Designing a minibinder for a Pseudoalteromonas DNA binding protein

The target is a DNA binding protein from Pseudoalteromonas: MNTYVNKICETLKFERKRLGFSQEHFANLCGVTRGSQANYESGSRTPDADYLTAAIKAGCDLEFLFNGTRSKQLDEAALEDCIEILEDALVLAGRKLTAKQKARVICVLYDEYTDDGVELTAQSVVRHLRLVG

The starting minibinder is: SRRRRRRRRRIERRYRRIFRVLYRVFRKFMRQFREEEEEEERSGSGSGSESEEEAERMIEWFRQLYLAFEREMLEELQ

Predicted structure:
Amino acid sequence: MNTYVNKICETLKFERKRLGFSQEHFANLCGVTRGSQANYESGSRTPDADYLTAAIKAGCDLEFLFNGTRSKQLDEAALEDCIEILEDALVLAGRKLTAKQKARVICVLYDEYTDDGVELTAQSVVRHLRLVG
Amino acid sequence: SRRRRRRRRRIERRYRRIFRVLYRVFRKFMRQFREEEEEEERSGSGSGSESEEEAERMIEWFRQLYLAFEREMLEELQ
Repeated sequence: MNTYVNKICETLKFERKRLGFSQEHFANLCGVTRGSQANYESGSRTPDADYLTAAIKAGCDLEFLFNGTRSKQLDEAALEDCIEILEDALVLAGRKLTAKQKARVICVLYDEYTDDGVELTAQSVVRHLRLVG
Repeated sequence: SRRRRRRRRRIERRYRRIFRVLYRVFRKFMRQFREEEEEEERSGSGSGSESEEEAERMIEWFRQLYLAFEREMLEELQ
């Protein structure tokens, strides 16, 4: 999947420019040489995990780097749906969860609901409840 | 210890956000790969084993990203 990785050189350059950094300044922030930065942006060098970690800390949007789309904005209606469905599932299953457990489940449900287009029901959520214990 | 526990939670929250994004991107990649593999099988291109090798390399790349972020988090928790 080198095409997927080669796409990163374009989004990386875009992010550096969006953040207002020169190649030299951005390279310094990421702990690499200016030459390495230029090679990442031309596609002649593939970013490794250490470099990408530094780029994210410098302000790059990880989802944009990989997909060319900004990180999702919160879908409040979908979140409300996930919360309501979870509470219905808890009543159906006769279970109680701590606030931390509810938050973890809601995050998973939200991602599946908004990202994968999965239809969520109280019954399907009961299966997720086994995953959090 | 309260100050240390609060610092730990702040660091953990930051990396949890990063891991969530990485997971979301990985799921999107796997969905796109499955769709491309199905299209190639319908066309009879015979590239299925090459597609699996590419997917394995990308899965390994995502794994290495996860390990790098985890290492960074652990270093900050020291």

Every structure and every effect on binding here is a computer prediction, not a measurement.

The binder's V21, in its first helix, rests against the target's L62 and E63. Does predicted binding survive V to T at position 21 intact?

Result: Yes, intact, and the starting design remains the current lead. Threonine keeps the same partners, probably because it shares valine's size and branched shape.

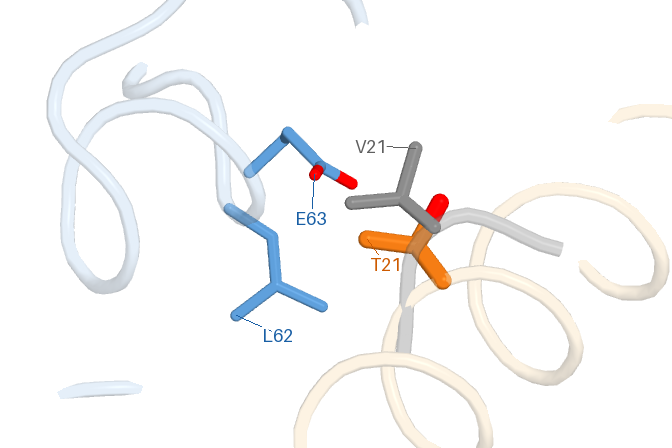
V to T at position 21 beside the target's L62 and E63, with the old side chain gray, the new one orange and target residues blue. Here and below, any dashes link polar atoms that lie close in one sampled model; the description keeps to bonds found in a majority of the models.

In the binder's second helix, E54 lies against the target's M1. Is E to D at position 54 predicted to be better, worse or a tie?

Result: A tie, so the substitution is set aside. Aspartate keeps the charge and still reaches M1.

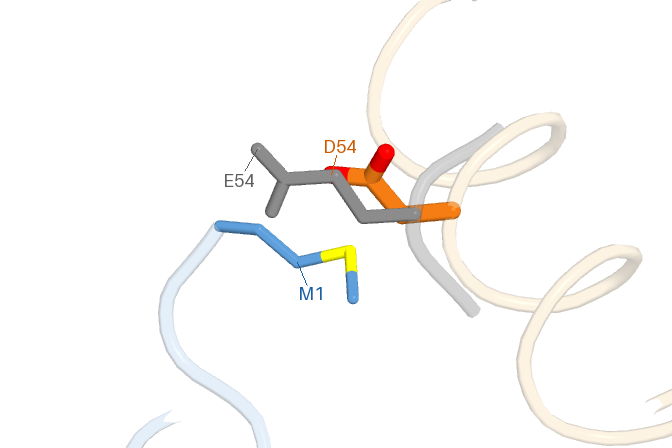
E to D at position 54, with the target's M1.

The binder's F33 has no lasting contact with the target. Is F to Y at position 33 worth synthesizing for tighter binding?

Result: Probably not; predicted binding looks unchanged. Tyrosine finds no steady partner either, and the current lead stays.

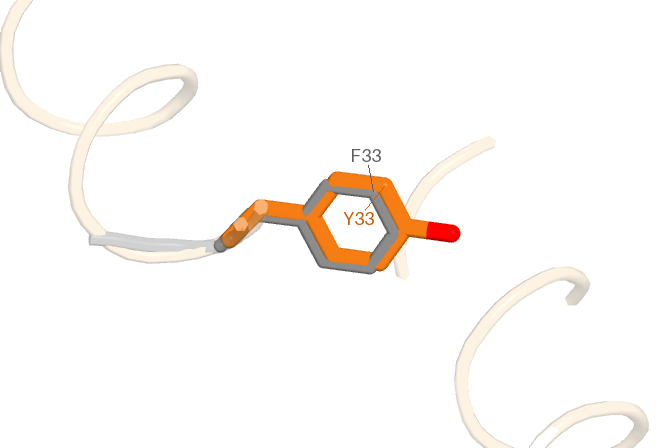
F to Y at position 33, with the old binder overlaid on the new pose and no target residue near enough to draw.

The binder's V25 presses on target F66 and its A68 on target A49, while its F62 and E76 only graze F66 and K57, respectively. Does modelled binding withstand V to I at position 25, F to W at 62, A to V at 68 and E to I at 76 together?

Result: No, it weakens, and the variant is dropped. The binder cannot be placed reliably. Three side chains grow, so crowding is plausible, but no single substitution can be blamed.

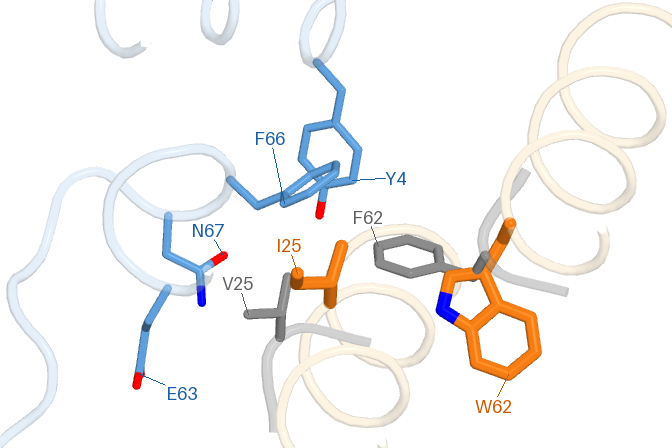
V to I at position 25 and F to W at 62, with the target's Y4, E63, F66 and N67.

The binder's F69 sits on the target's T53 and I56. Which tag does the prediction give F to L at position 69: better, worse or tie?

Result: Better, and this variant becomes the current lead. Leucine keeps both partners; elsewhere, binder L22 gains target L62 while binder W61 loses target V5. A smaller, nonaromatic side chain may settle more easily on this helical surface.

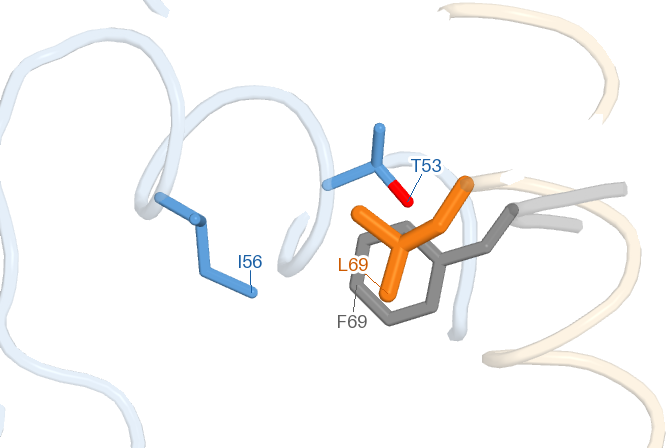
F to L at position 69, with the target's T53 and I56.

Binder R14 now brushes target I56 and K57, binder F29 leans on target Y4, binder M58 has no steady partner, and binder L65 meets target A49 and F66. Would it pay to synthesize R to G at position 14, F to Y at 29, M to L at 58 and L to F at 65 in one variant?

Result: No, it is predicted to bind far worse, and no dependable pose emerges. Glycine could loosen the first helix and phenylalanine could crowd the interface, though these effects cannot be separated. The current lead stands.

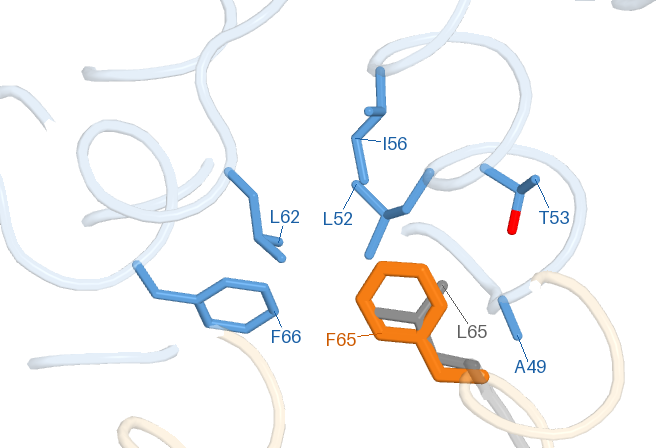
L to F at position 65, with the target's A49, L52, T53, I56, L62 and F66.

The binder's A68 nestles against the target's A49. Does predicted binding come through A to S at position 68 intact?

Result: Yes, and it improves greatly, making this the current lead. Serine keeps A49 and hydrogen bonds to the target's D50 and T53. Its hydroxyl likely satisfies these polar neighbours with little added bulk. The gain comes despite binder R24 and R27 losing contacts with target E112, D115 and D116.

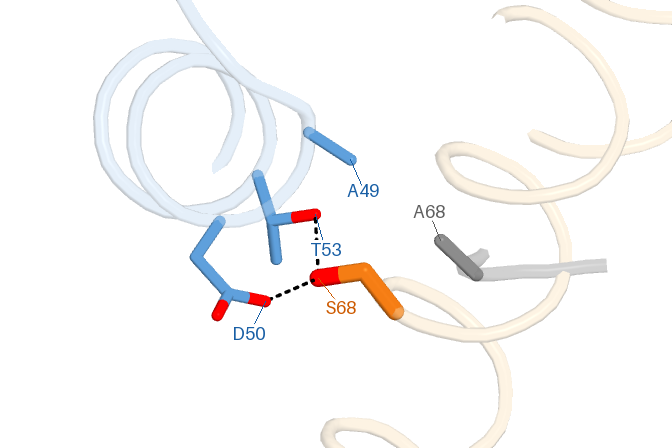
A to S at position 68, with the target's A49, D50 and T53.

On the binder, R14 hydrogen bonds to the backbone of target K57, V21 covers target L62 and E63, E36 skims target M1, and R57 holds nothing steadily. How would you tag the prediction for R to Y at position 14, V to E at 21, E to R at 36 and R to K at 57: better, worse or tie?

Result: Worse, by a wide margin, so none is kept. The binder shifts, its Y14 lacks the hydrogen bond, and its E21 lands near the target's acidic D61. Charge repulsion may contribute, though it is not tested alone.

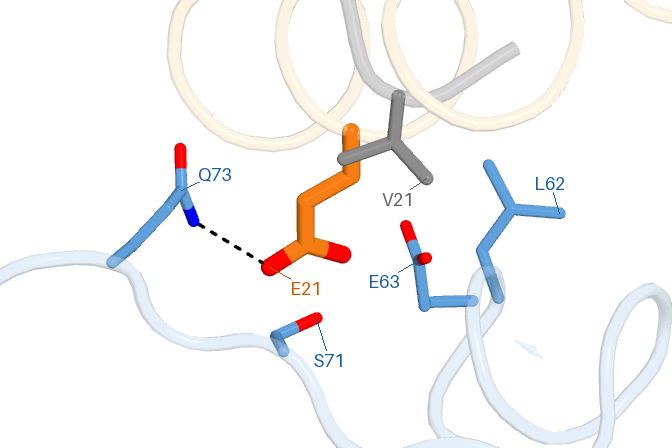
V to E at position 21, with the target's L62, E63, S71 and Q73.

The binder's L65 still lies against target A49 and F66. Is L to F at position 65, by itself, worth making for tighter binding?

Result: No, it is expected to bind worse and is discarded. The ring also reaches target L52, I56 and L62, but binder F62 loses target F66. The extra bulk may disturb neighbouring packing, so touching more need not mean fitting better.

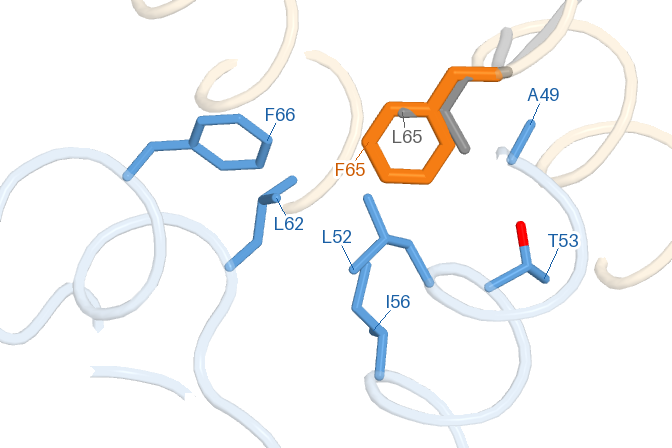
L to F at position 65, with the old binder overlaid on the new pose, among target A49, L52, T53, I56, L62 and F66.

The binder's Q32 has no settled partner on the target. Does computed binding survive Q to E at position 32?

Result: Yes, about unchanged, and the current lead holds. Glutamate only brushes target Y4. Binder R24 and R27 regain target D115 and D116 without evident benefit, suggesting that those contacts matter little.

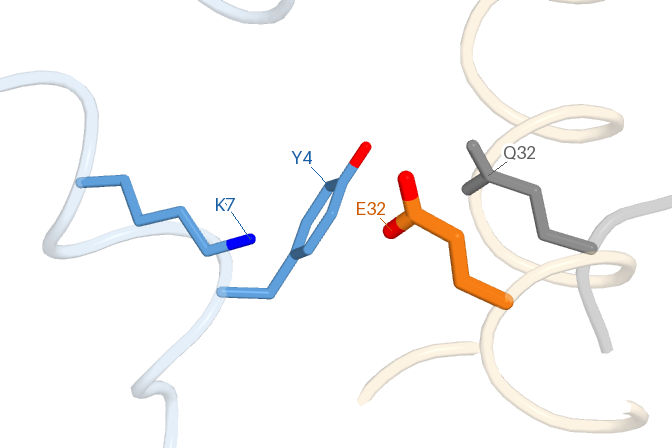
Q to E at position 32, with the target's Y4 and K7.

The binder's E76 forms a salt bridge with the target's K57. Better, worse or tie: what is predicted for E to I at position 76?

Result: Worse, so glutamate stays. Isoleucine cannot pair with lysine and makes no steady target contact. A greasy side chain probably suits this charged edge poorly.

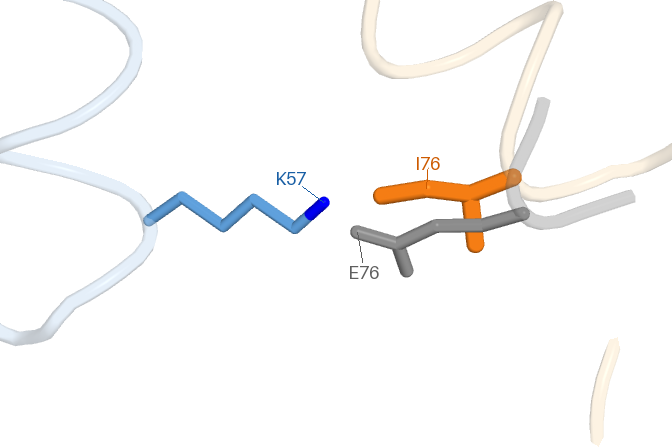
E to I at position 76, with the target's K57.

Binder F29 now rests on target M1, binder E54 grazes target M1 and N2, and binder Q64 grazes target A49. Binder E72 lies against target T53 and K57, forming a salt bridge with the lysine. Does a variant with F to L at position 29, E to D at 54, Q to M at 64 and E to G at 72 merit synthesis?

Result: No, predicted binding is far worse, and it is dropped. Glycine gives up the packing and salt bridge and may destabilize the helix. That makes it a suspect, although the other substitutions could share the blame.

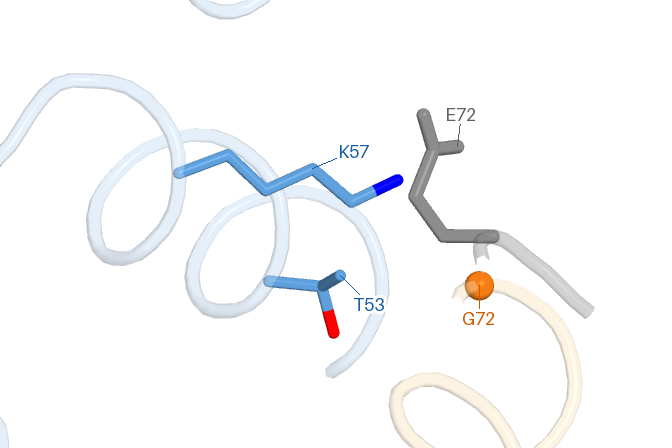
E to G at position 72, with the target's T53 and K57.

The binder's V25 touches the target's F66. Does modelled binding hold up under V to Y at position 25?

Result: Yes, at about the same level, so valine remains for now. Tyrosine spreads across target Y4, F66 and N67. Losses elsewhere may offset this, including binder K28's contact with N67 and binder E76's salt bridge to target K57.

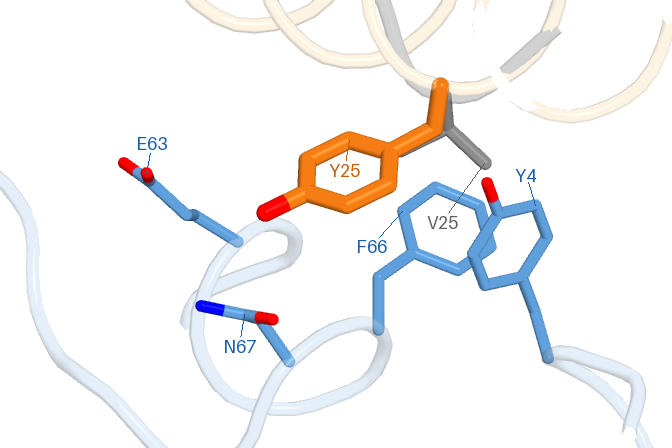
V to Y at position 25, with the old binder overlaid on the new pose, beside target Y4, E63, F66 and N67.

Binder R24 forms salt bridges with target E63 and D111, binder V25 meets target F66, binder F29 meets target M1, and binder L74 has no steady partner. What tag does the prediction earn for R to K at position 24, V to Y at 25, F to S at 29 and L to Q at 74: better, worse or tie?

Result: Better, and all four enter the current lead. The pose shifts: K24 keeps only E63, while Y25 covers target Y4, E63, F66 and N67 and hydrogen bonds to E63. Binder R17 also pairs with target D61. Since tyrosine alone ties, the gain appears to need its companions; perhaps the small S29 leaves it room. The E76 salt bridge disappears here too, so it seems dispensable.

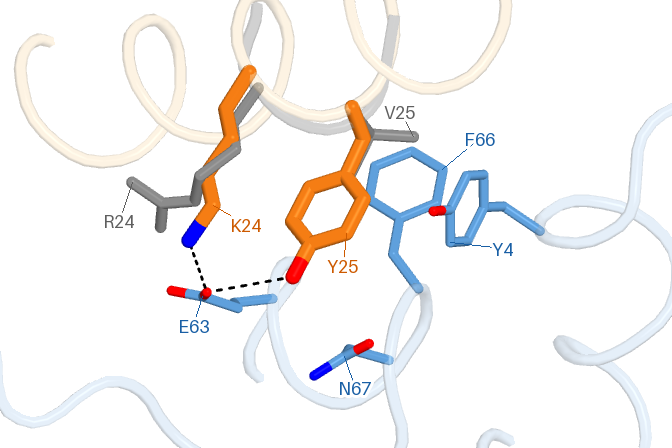
V to Y at position 25 and R to K at 24, with the old binder overlaid on the new pose, beside target Y4, E63, F66 and N67.

The binder's Y15 has no steady target contact. Its V21 holds target L62 and E63, its S68 holds A49, D50 and T53, and its E72 holds T53 and K57. For tighter binding, should we synthesize Y to P at position 15, V to N at 21, S to Q at 68 and E to Y at 72 together?

Result: No, the variant is predicted to bind far worse and is set aside. It has no trustworthy pose. Proline may break the first helix while the other substitutions disturb established contacts, but their shares are unknown.

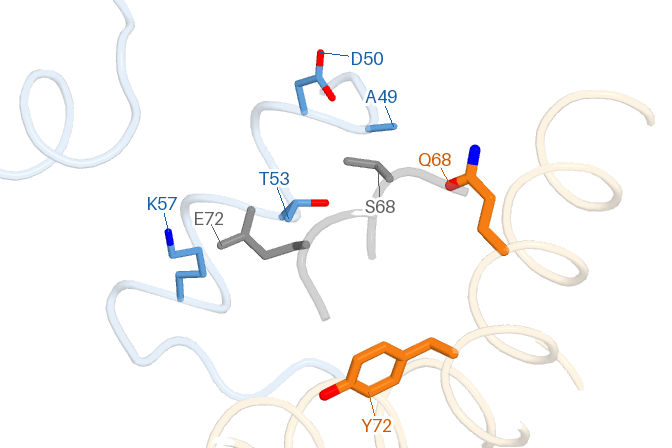
S to Q at position 68 and E to Y at 72, overlaid on the earlier design's pose, with target A49, D50, T53 and K57.

The binder's S68 sits against target A49 and hydrogen bonds to D50 and T53. Does predicted binding survive S to M at position 68 intact?

Result: No, it weakens sharply, and serine stays. With no reliable pose, the reason is an inference: methionine lacks the hydroxyl and is probably too large. The setbacks for variants containing valine or glutamine here also fit a cramped site.

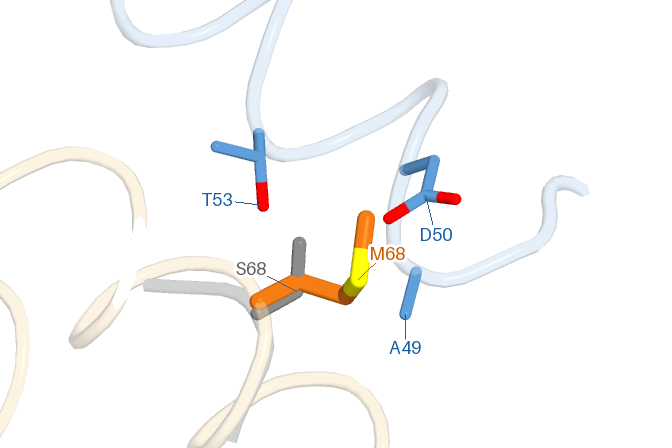
S to M at position 68, overlaid on the earlier design's pose, with target A49, D50 and T53.

The best design overall, predicted to bind far better than the start, carries K24, Y25, S29, S68, L69 and Q74: SRRRRRRRRRIERRYRRIFRVLYKYFRKSMRQFREEEEEEERSGSGSGSESEEEAERMIEWFRQLYLSLEREMQEELQ

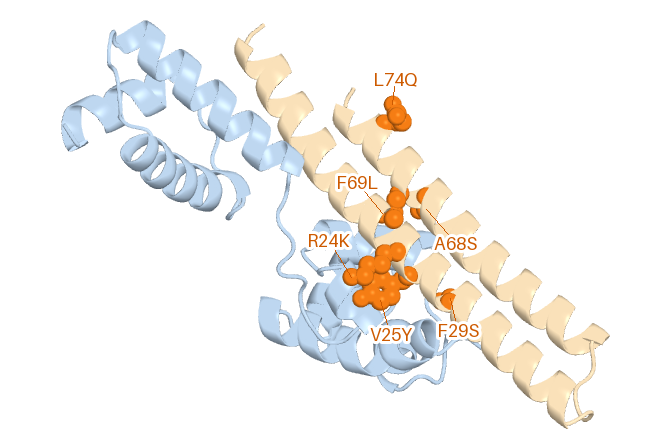
The final complex, with the target pale blue, the binder pale orange and side chains that differ from the start as orange spheres.

What does this target want? On the binder's second helix, the predictions favor a small hydrogen bonding side chain at 68, serine, facing target D50 and T53. They prefer leucine to phenylalanine at both 65, against target A49 and L52, and 69, against T53 and I56. Binder W61 and F62 supply aromatic packing on target F66, with W61 also reaching V5, I8 and L52. Charged partners flank them: binder R71 with target D50, and binder E72 with target K57.

On the first helix, the predictions favor valine or threonine at 21, positive charges at 17 and 24 facing target D61 and E63, and tyrosine at 25 when accompanied by K24, S29 and Q74. They argue against bulk at 68 and isoleucine at 76 and, less certainly, against an acid at 21 or glycine and proline within the helices.